The target is a helix-turn-helix domain-containing protein from Vibrio.

Target sequence (residues cited without a prefix): MTQKSKIELRRELGLRIKKARVKSELTLSELALMVGINRITLGRIEDGASQVGAFTLLSIANVTNRPFLWLMFGSDIPEEHKIIEGFDSVEGD

Starting antibody Fv (heavy chain H: and light chain L:, each numbered sequentially): VH: QVQLQQSGTELMRPGASVKISCKAFGYTFTNYSINWMKQRPGQGLDWIGYIFPFNGIKTNNRKFKGKATLTVDRSSSTAYMELSSLTSEDSAVYYCARMPPSNPRDAYWGQGTLVTVSA VL: DIVLTQSPTYLAVSLGQRATISCRASESVSYQGLNKFHWYQQKPGQPPKLLIYRASNLQSGIPARFSGSGSRTDFTLTINPVETDDVATYYCQQDLNLLVTFGSGTKLEIK

Here is the predicted structure of the unmutated complex.
């Protein structure tokens, strides 16, 4: 299995954040307001151009009703964490 | 099932402050914003603002800045709205609700709290 | 602020006929194809009840005789056929960018 670069991982995280936002039917401005950052910063986060802080990501998870670990890793959750019952069933993608 | 239960009727004098509660049942309180609305007798609805319980972030309608203060108590799953420096213009029914945008496909409203301000 | 202008203010309709309520927004309430626009029914002494979300989606438990249409700035609520239980005040609401506004209301009566 090929290891992903930091830039590639950040871009994929940004895409999951955008997917969560769009599925929650929120504008960029709306999500930014709800998590306490400016809209331009959130846009850069979604584009993979800026890193997201841990508390901001946790707030995004709560606003969009997505598991924090799914935002972080998508389907690449480490094997030891996949044993948690019901984790993969929380999200339809 | 989702319910929002509001505190009872308030009879107030001008210049006082009042704090209205909105207790949430049947869902994870921290996952949804609570909105507040004002409705004067025989009139339409005014949005006061919202608060997101997870992080305490709030937005007030500019019209209510300095009038209404929104807070939450996460441990009791309760949202609060405090109205300060009451006047007769504050006499209304006040509602809390889960509603769009943070709840885009559904709405759950409290039963309303009547506030009457009279000399 | 996005102003929502409802018409008519008062509407009298015979039982079994069609009622049509219009709401016009002062600027678009659409974002990337999503109409951030909703319809509510309110009976005296009760909180508003959601009828239609995102302009055209019928809320669970609402009779199919209620429907919504429109996009961007012009929206319509249709009740067909009107029944006695529909006597109420109807409000439109938009929530674009978390800045919520309501229309002034349309009171429906049976003539």
């Amino acid at each position: 299995m090929t290891q992903k670069s930091k830039i590639e991982l950040r871009r994929e995280l940004g895409l999951r954040i955008k997917k969560a936002r769009v599925k929650s039917e929120l504008t960029l401005s709306e999500l930014a307001l709800m998590v306490g950052i400016n809209r331009i910063t959130l846009g850069r986060i979604e584009d993979g151009a800026s890193q997201v802080g841990a508390f901001t990501l946790l707030s995004i998870a709560n606003v969009t009703n997505r598991p924090f670990l799914w935002l972080m890793f998508g389907s690449d959750i480490p094997e030891e964490h996949k044993i948690i019952e019901g984790f993969d069933s929380v999200e339809g993608d | 099932q989702v319910q929002l239960q509001q505190s009872g009727t308030e009879l107030m004098r001008p210049g006082a402050s009042v704090k209205i509660s909105c207790k949430a049942f049947g869902y994870t309180f921290t996952n949804y914003s609570i909105n507040w609305m004002k409705q004067r007798p025989g009139q339409g609805l005014d949005w006061i603002g919202y608060i997101f319980p997870f992080n305490g972030i709030k937005t007030n309608n500019r019209k209510f800045k300095g009038k209404a203060t929104l807070t939450v108590d996460r441990s009791s799953s309760t949202a609060y709205m405090e109205l300060s420096s009451l006047t007769s213009e504050d006499s209304a029914v006040y509602y809390c609700a889960r509603m769009p945008p943070s709840n885009p496909r559904d709405a759950y409203w409290g039963q309303g709290t009547l506030v009457t301000v009279s000399a | 602020d996005i102003v929502l202008t409802q018409s008519p203010t008062y509407l009298a309709v015979s039982l079994g006929q069609r009622a049509t309520i219009s709401c016009r927004a002062s600027e678009s309430v659409s974002y990337q194809g999503l109409n951030k626009f909703h319809w509510y029914q309110q009976k005296p002494g009760q909180p508003p009840k959601l009828l239609i979300y995102r302009a055209s989606n019928l809320q669970s438990g609402i009779p199919a005789r209620f429907s919504g249409s429109g996009s961007r700035t012009d929206f319509t609520l249709t009740i067909n056929p009107v029944e006695t239980d529909d006597v109420a005040t109807y409000y439109c609401q938009q929530d674009l960018n978390l800045l919520v506004t309501f229309g002034s209301g349309t009171k429906l009566e049976i003539k």

All structures and binding outcomes here are computed, not measured.

Q: What happens with L:Tyr31Asp, L:Arg54Asp and L:Leu98Phe, one replacement in each light-chain CDR?

A: Computed binding drops sharply, so the starting antibody remains the working design. Originally, L:Tyr31 rests against Thr27, L:Arg54 forms a salt bridge with Glu25, and L:Leu98 meets Glu30, Leu33 and Met34. Aspartate might repel Glu25, but the candidate cannot be placed reliably on the target, leaving the cause uncertain.

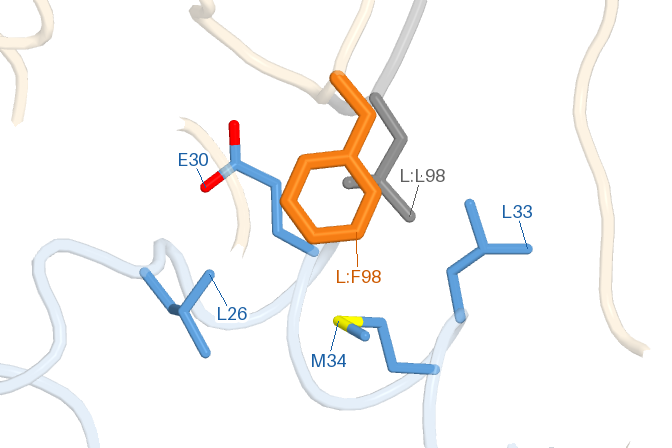
L:Leu98Phe, with the old side chain gray, the new one orange, and target residues Glu30, Leu33 and Met34 blue. These views use one predicted model apiece and draw its polar contacts as dashes; some don't hold up in repeat predictions, and the text doesn't count them.

Q: What about H:Pro101Gly and H:Asn103Arg in CDR-H3, plus L:Gln32Glu in CDR-L1?

A: Predicted affinity increases, and all three enter the working design. H:Asn103 has no lasting contact, whereas the longer arginine hydrogen-bonds to Asn65 and the backbones of Asn62 and Val63. H:Gly101, like the proline, only grazes the target, and L:Glu32 finds no steady partner. The new bonds may outweigh the loss of H:Arg105's salt bridge to Glu25, though no replacement can be credited alone.

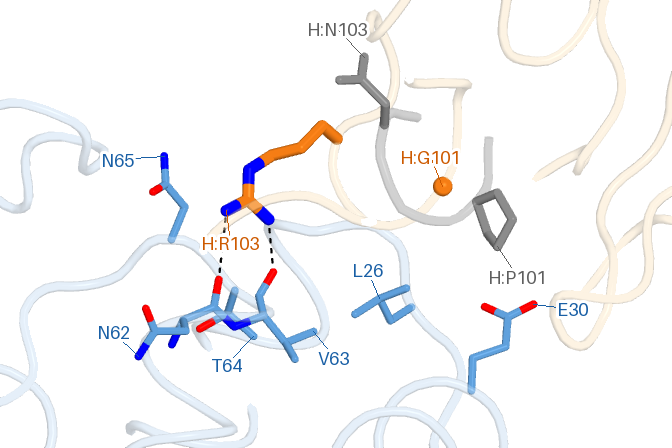
H:Asn103Arg and H:Pro101Gly with target residues Leu26, Asn62, Val63 and Asn65.

Q: How do H:Phe52Val (CDR-H2), H:Met99Phe (CDR-H3) and L:Lys36His (CDR-L1) fare together?

A: This candidate is less likely to bind, by the model, and is dropped. Histidine, shorter and mostly neutral, loses lysine's salt bridge to Glu30 and hydrogen bond to the Glu25 backbone. H:Val52 keeps Met34 but leaves Asn62 and Val63, while H:Phe99 makes no regular contact. Either set of losses could matter.

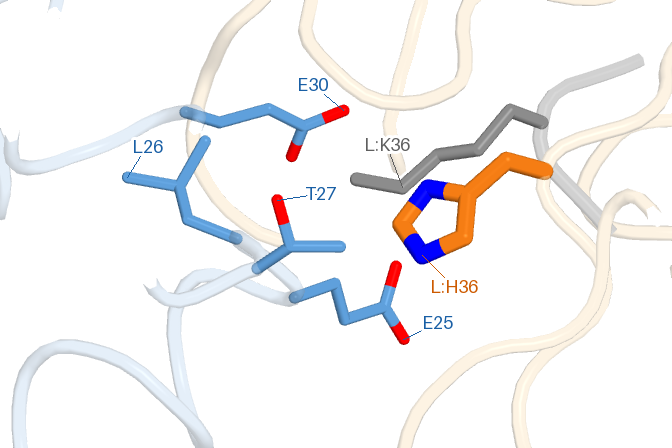
L:Lys36His with target residues Glu25, Thr27 and Glu30.

Q: What follows from H:Phe52Leu, H:Ser102Ile (CDR-H3) and L:Leu98Gln?

A: Predicted affinity decreases steeply, and none is kept. The replacements disturb two hydrophobic neighbours of Met34 and a serine that touches Leu26 and bonds to the Val63 backbone. With no trustworthy model of the new complex, contacts cannot explain the fall.

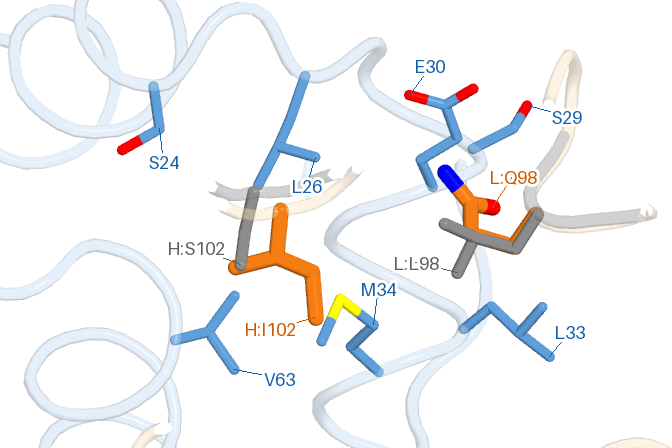
H:Ser102Ile and L:Leu98Gln, overlaid on the working design's pose, with target residues Leu26, Glu30, Met34 and Val63.

Q: What does L:Tyr31Glu do in CDR-L1?

A: Computed binding goes up, and the replacement stays. Glutamate lies against Thr27 as tyrosine does, so the visible gains are elsewhere. Neighbouring L:Glu32 now forms a salt bridge with Arg21, and H:Asn31 in CDR-H1 gains a hydrogen bond to Asn65 and contact with Phe87. Removing the ring may let the antibody settle differently.

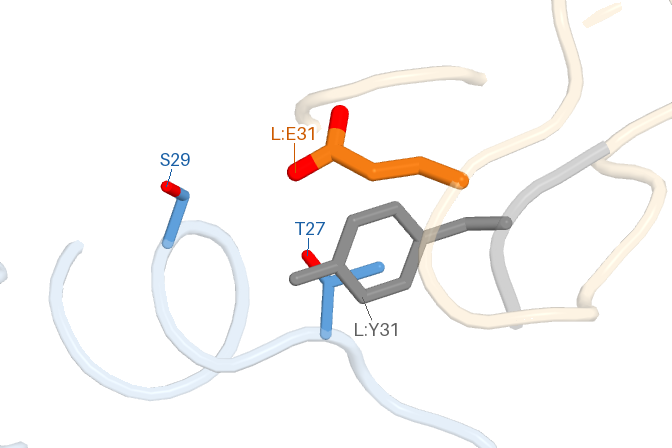
L:Tyr31Glu with target residues Thr27 and Ser29.

Q: And H:Asn31Ser, on the other chain?

A: Predicted affinity is about the same, and asparagine remains. The shorter serine gives up Phe87 and the hydrogen bonds to Asn65 and the Gly86 backbone, merely brushing Asn62. Those contacts apparently contribute little overall.

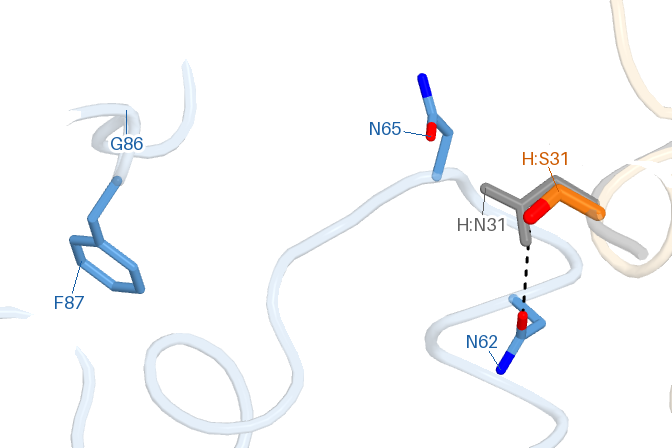
H:Asn31Ser with target residues Asn62, Asn65, Gly86 and Phe87.

Q: What comes of combining H:Asn31Leu, H:Phe54Thr (CDR-H2) and L:Glu32Gln?

A: The model finds this candidate far less likely to bind, and it is discarded. The H:Phe54 ring covers Phe55, Leu58, Ser59 and Asn62, while threonine scarcely reaches Asn62. L:Gln32 reduces the Arg21 salt bridge to a hydrogen bond, and H:Leu31 trades polar bonds for contact with Asn62. Lost aromatic packing and lost charge pairing are both plausible causes.

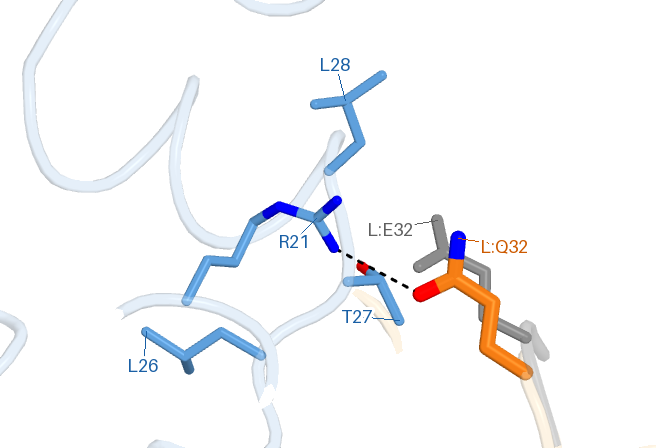
L:Glu32Gln with target residues Arg21, Thr27 and Leu28.

Q: How about H:Phe52Gln, H:Ser102Arg and L:Leu34Phe (CDR-L1)?

A: Computed binding holds level, so the working design stands. H:Gln52 leaves Asn62 and Val63 but bonds to the Met34 backbone. H:Arg102 swaps Met34 for Ser24 and Val63, and L:Phe34 adds Val22 and Thr27 to leucine's Glu25 and Leu26. Contacts with target Phe55 and Phe87 disappear, so gains and losses may cancel.

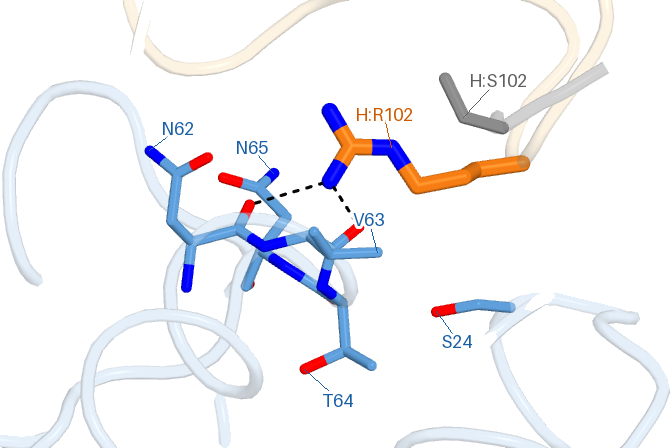
H:Ser102Arg, with the old binder overlaid on the new pose, near target residues Ser24 and Val63.

Q: What is the effect of L:Leu98Glu in CDR-L3?

A: There is a large decrease in predicted affinity, and leucine stays. Leucine sits against Glu30 and Met34. Glutamate still reaches Met34 but brings a negative charge beside Glu30, so repulsion is a likely cause. Several heavy-chain contacts also vanish.

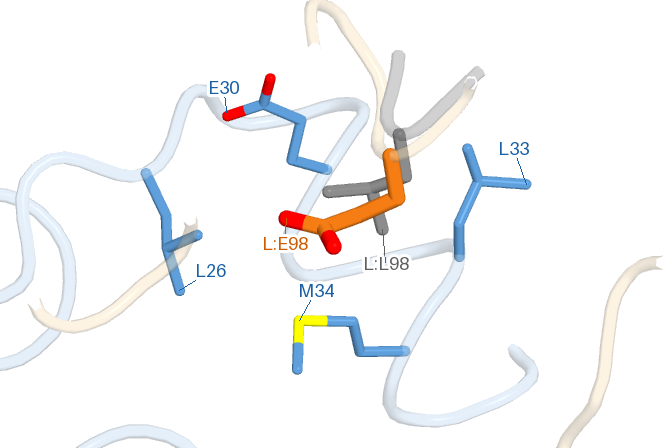
L:Leu98Glu with target residues Glu30, Leu33 and Met34.

Q: Where does L:Glu32Met lead?

A: Computed binding goes down, and glutamate is retained. Methionine only skims Arg21, losing the salt bridge, the Thr27 contact and a hydrogen bond to the Leu28 backbone. This single replacement suggests that the carboxylate matters here.

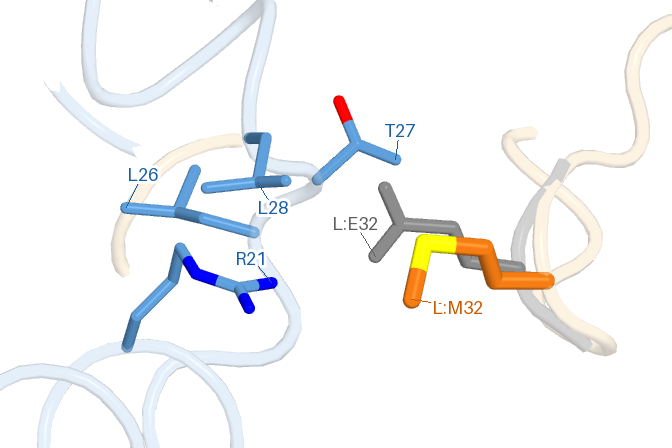
L:Glu32Met with target residues Arg21, Thr27 and Leu28.

Q: How does the model respond to L:Lys36Arg?

A: Predicted affinity decreases, so lysine remains. Both side chains pair with Glu30 and bond to the Glu25 backbone, and the contacts do not explain the difference. Keeping the positive charge is apparently not enough.

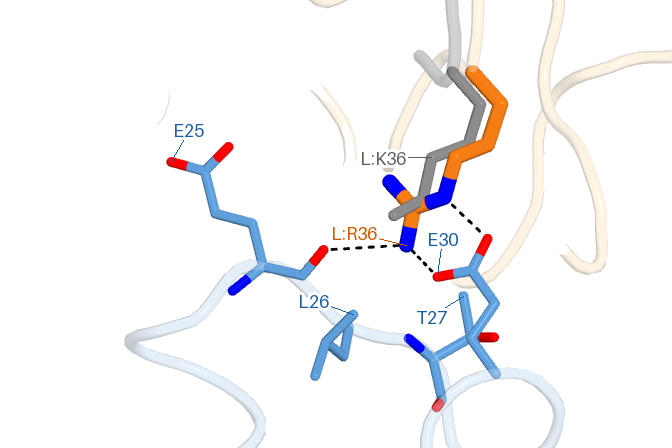
L:Lys36Arg with target residues Glu25 and Glu30.

Q: What does H:Phe52Ile change?

A: The candidate is more likely to bind, by the model, and becomes the working design. Isoleucine keeps Met34 while releasing Asn62 and Val63, and L:Leu98 regains Leu33. A smaller hydrophobic side chain may let this helix sit more snugly. Valine, leucine and glutamine appear here only alongside other replacements, so they offer no clean comparison.

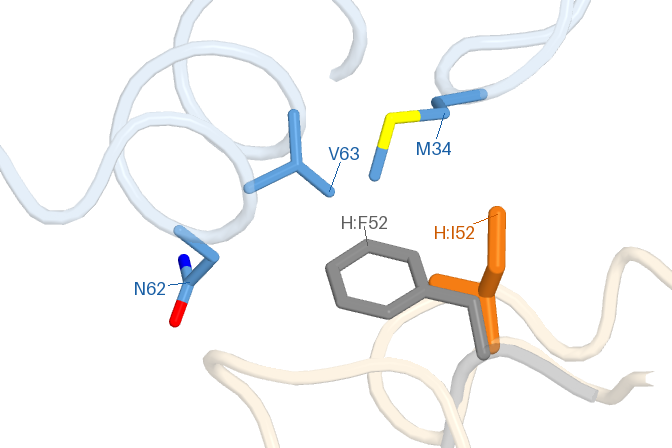
H:Phe52Ile with target residues Met34, Asn62 and Val63.

Q: What happens with L:Arg54Ser in CDR-L2?

A: Computed binding is essentially unchanged, and arginine stays. Serine replaces the Glu25 salt bridge with a hydrogen bond, while H:Arg105 takes up a salt bridge to Glu25, possibly compensating.

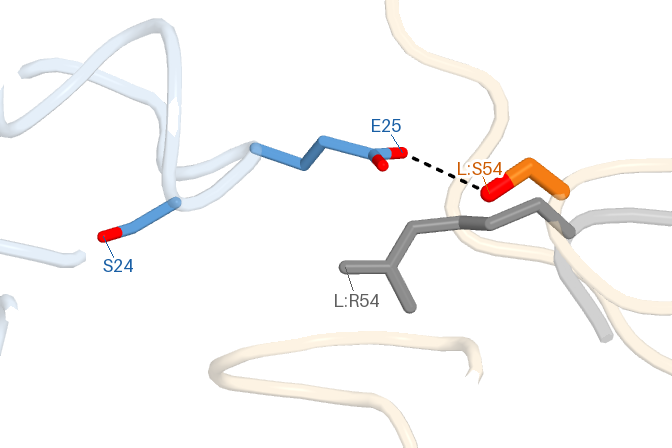
L:Arg54Ser with target residues Ser24 and Glu25.

Q: What if L:Arg54Ser comes with H:Ile52Phe and H:Phe54Trp?

A: Computed binding goes down, and the candidate is set aside. The bulkier tryptophan leaves Leu58, Ser59 and Asn62 for Met34 and Val63, while H:Phe52 touches only Met34. Since L:Arg54Ser alone is neutral, the heavy-chain pair is the likelier cause, but undoing the isoleucine could be enough by itself.

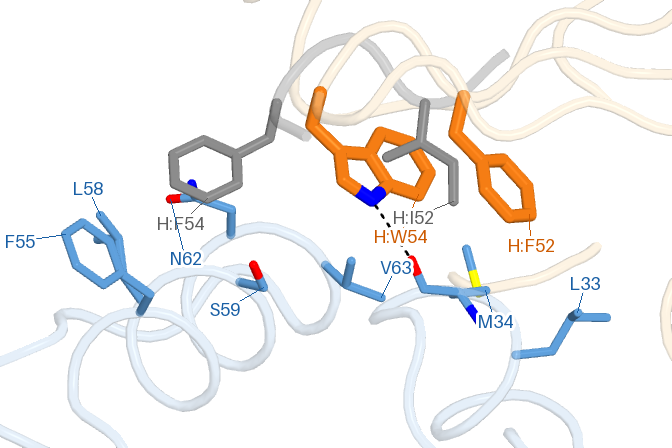
H:Phe54Trp and H:Ile52Phe with target residues Met34, Leu58, Ser59, Asn62 and Val63.

Q: How does H:Ser102Thr fare?

A: Predicted affinity hardly moves, and serine is kept. With an extra methyl group, the side chain touches Met34 instead of Leu26, seemingly an even trade between hydrophobic neighbours.

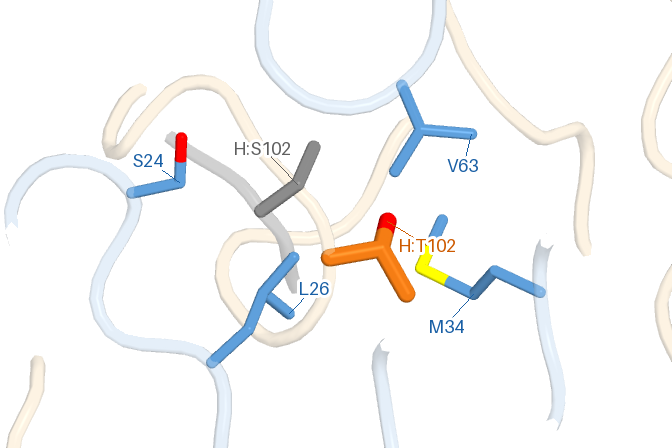
H:Ser102Thr with target residues Leu26 and Met34.

Q: What about L:Arg54Ile?

A: By the model, binding is about as likely as before, and the working design is unchanged. Isoleucine rests against Glu25 without arginine's salt bridge or backbone hydrogen bond, and H:Tyr32 gains a bond to Asn65. As with serine, this particular charge pair looks dispensable.

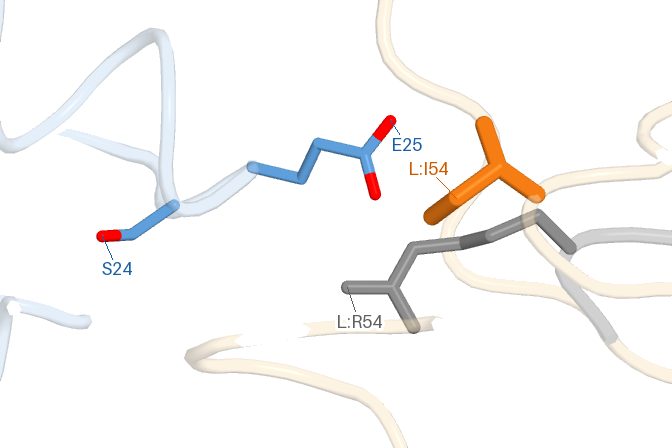
L:Arg54Ile with target residues Ser24 and Glu25.

The best design overall carries H:Phe52Ile, H:Pro101Gly, H:Asn103Arg, L:Tyr31Glu and L:Gln32Glu. Its computed binding is far above that of the starting antibody, and its interface is modelled with confidence.

Final sequence: VH: QVQLQQSGTELMRPGASVKISCKAFGYTFTNYSINWMKQRPGQGLDWIGYIIPFNGIKTNNRKFKGKATLTVDRSSSTAYMELSSLTSEDSAVYYCARMPGSRPRDAYWGQGTLVTVSA VL: DIVLTQSPTYLAVSLGQRATISCRASESVSEEGLNKFHWYQQKPGQPPKLLIYRASNLQSGIPARFSGSGSRTDFTLTINPVETDDVATYYCQQDLNLLVTFGSGTKLEIK

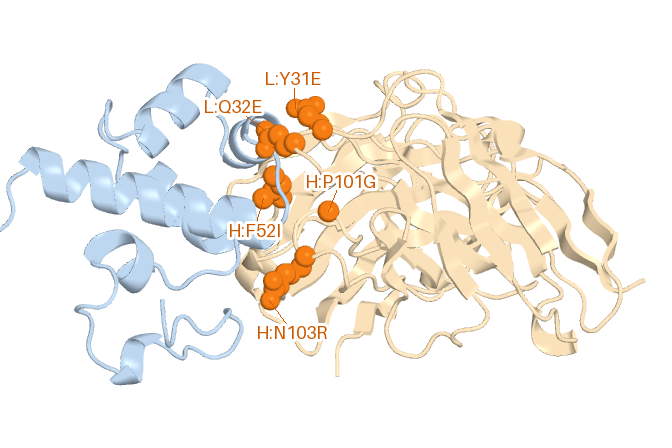
The final complex, with the target pale blue, the binder pale orange, and side chains that differ from the start as orange spheres.

For this target, the predictions favor matched charges in CDR-L1: L:Glu32 facing Arg21, and L:Lys36, in preference to arginine, facing Glu30. L:Glu31 is preferred to tyrosine beside Thr27. They also favor hydrophobic side chains along the target's helices, with H:Ile52 and L:Leu98 around Met34 and H:Phe54 over Leu58, Ser59 and Asn62. H:Arg103, which pairs with Asp88 in the final model, belongs to the favored set with H:Gly101, although these two and H:Phe54 are never tested singly.

H:Asn31, H:Ser102 and L:Arg54 tolerate the single replacements tried. The clearest things to avoid, by the model, are an acid in place of L:Leu98, next to Glu30, and the loss of the acid that meets Arg21.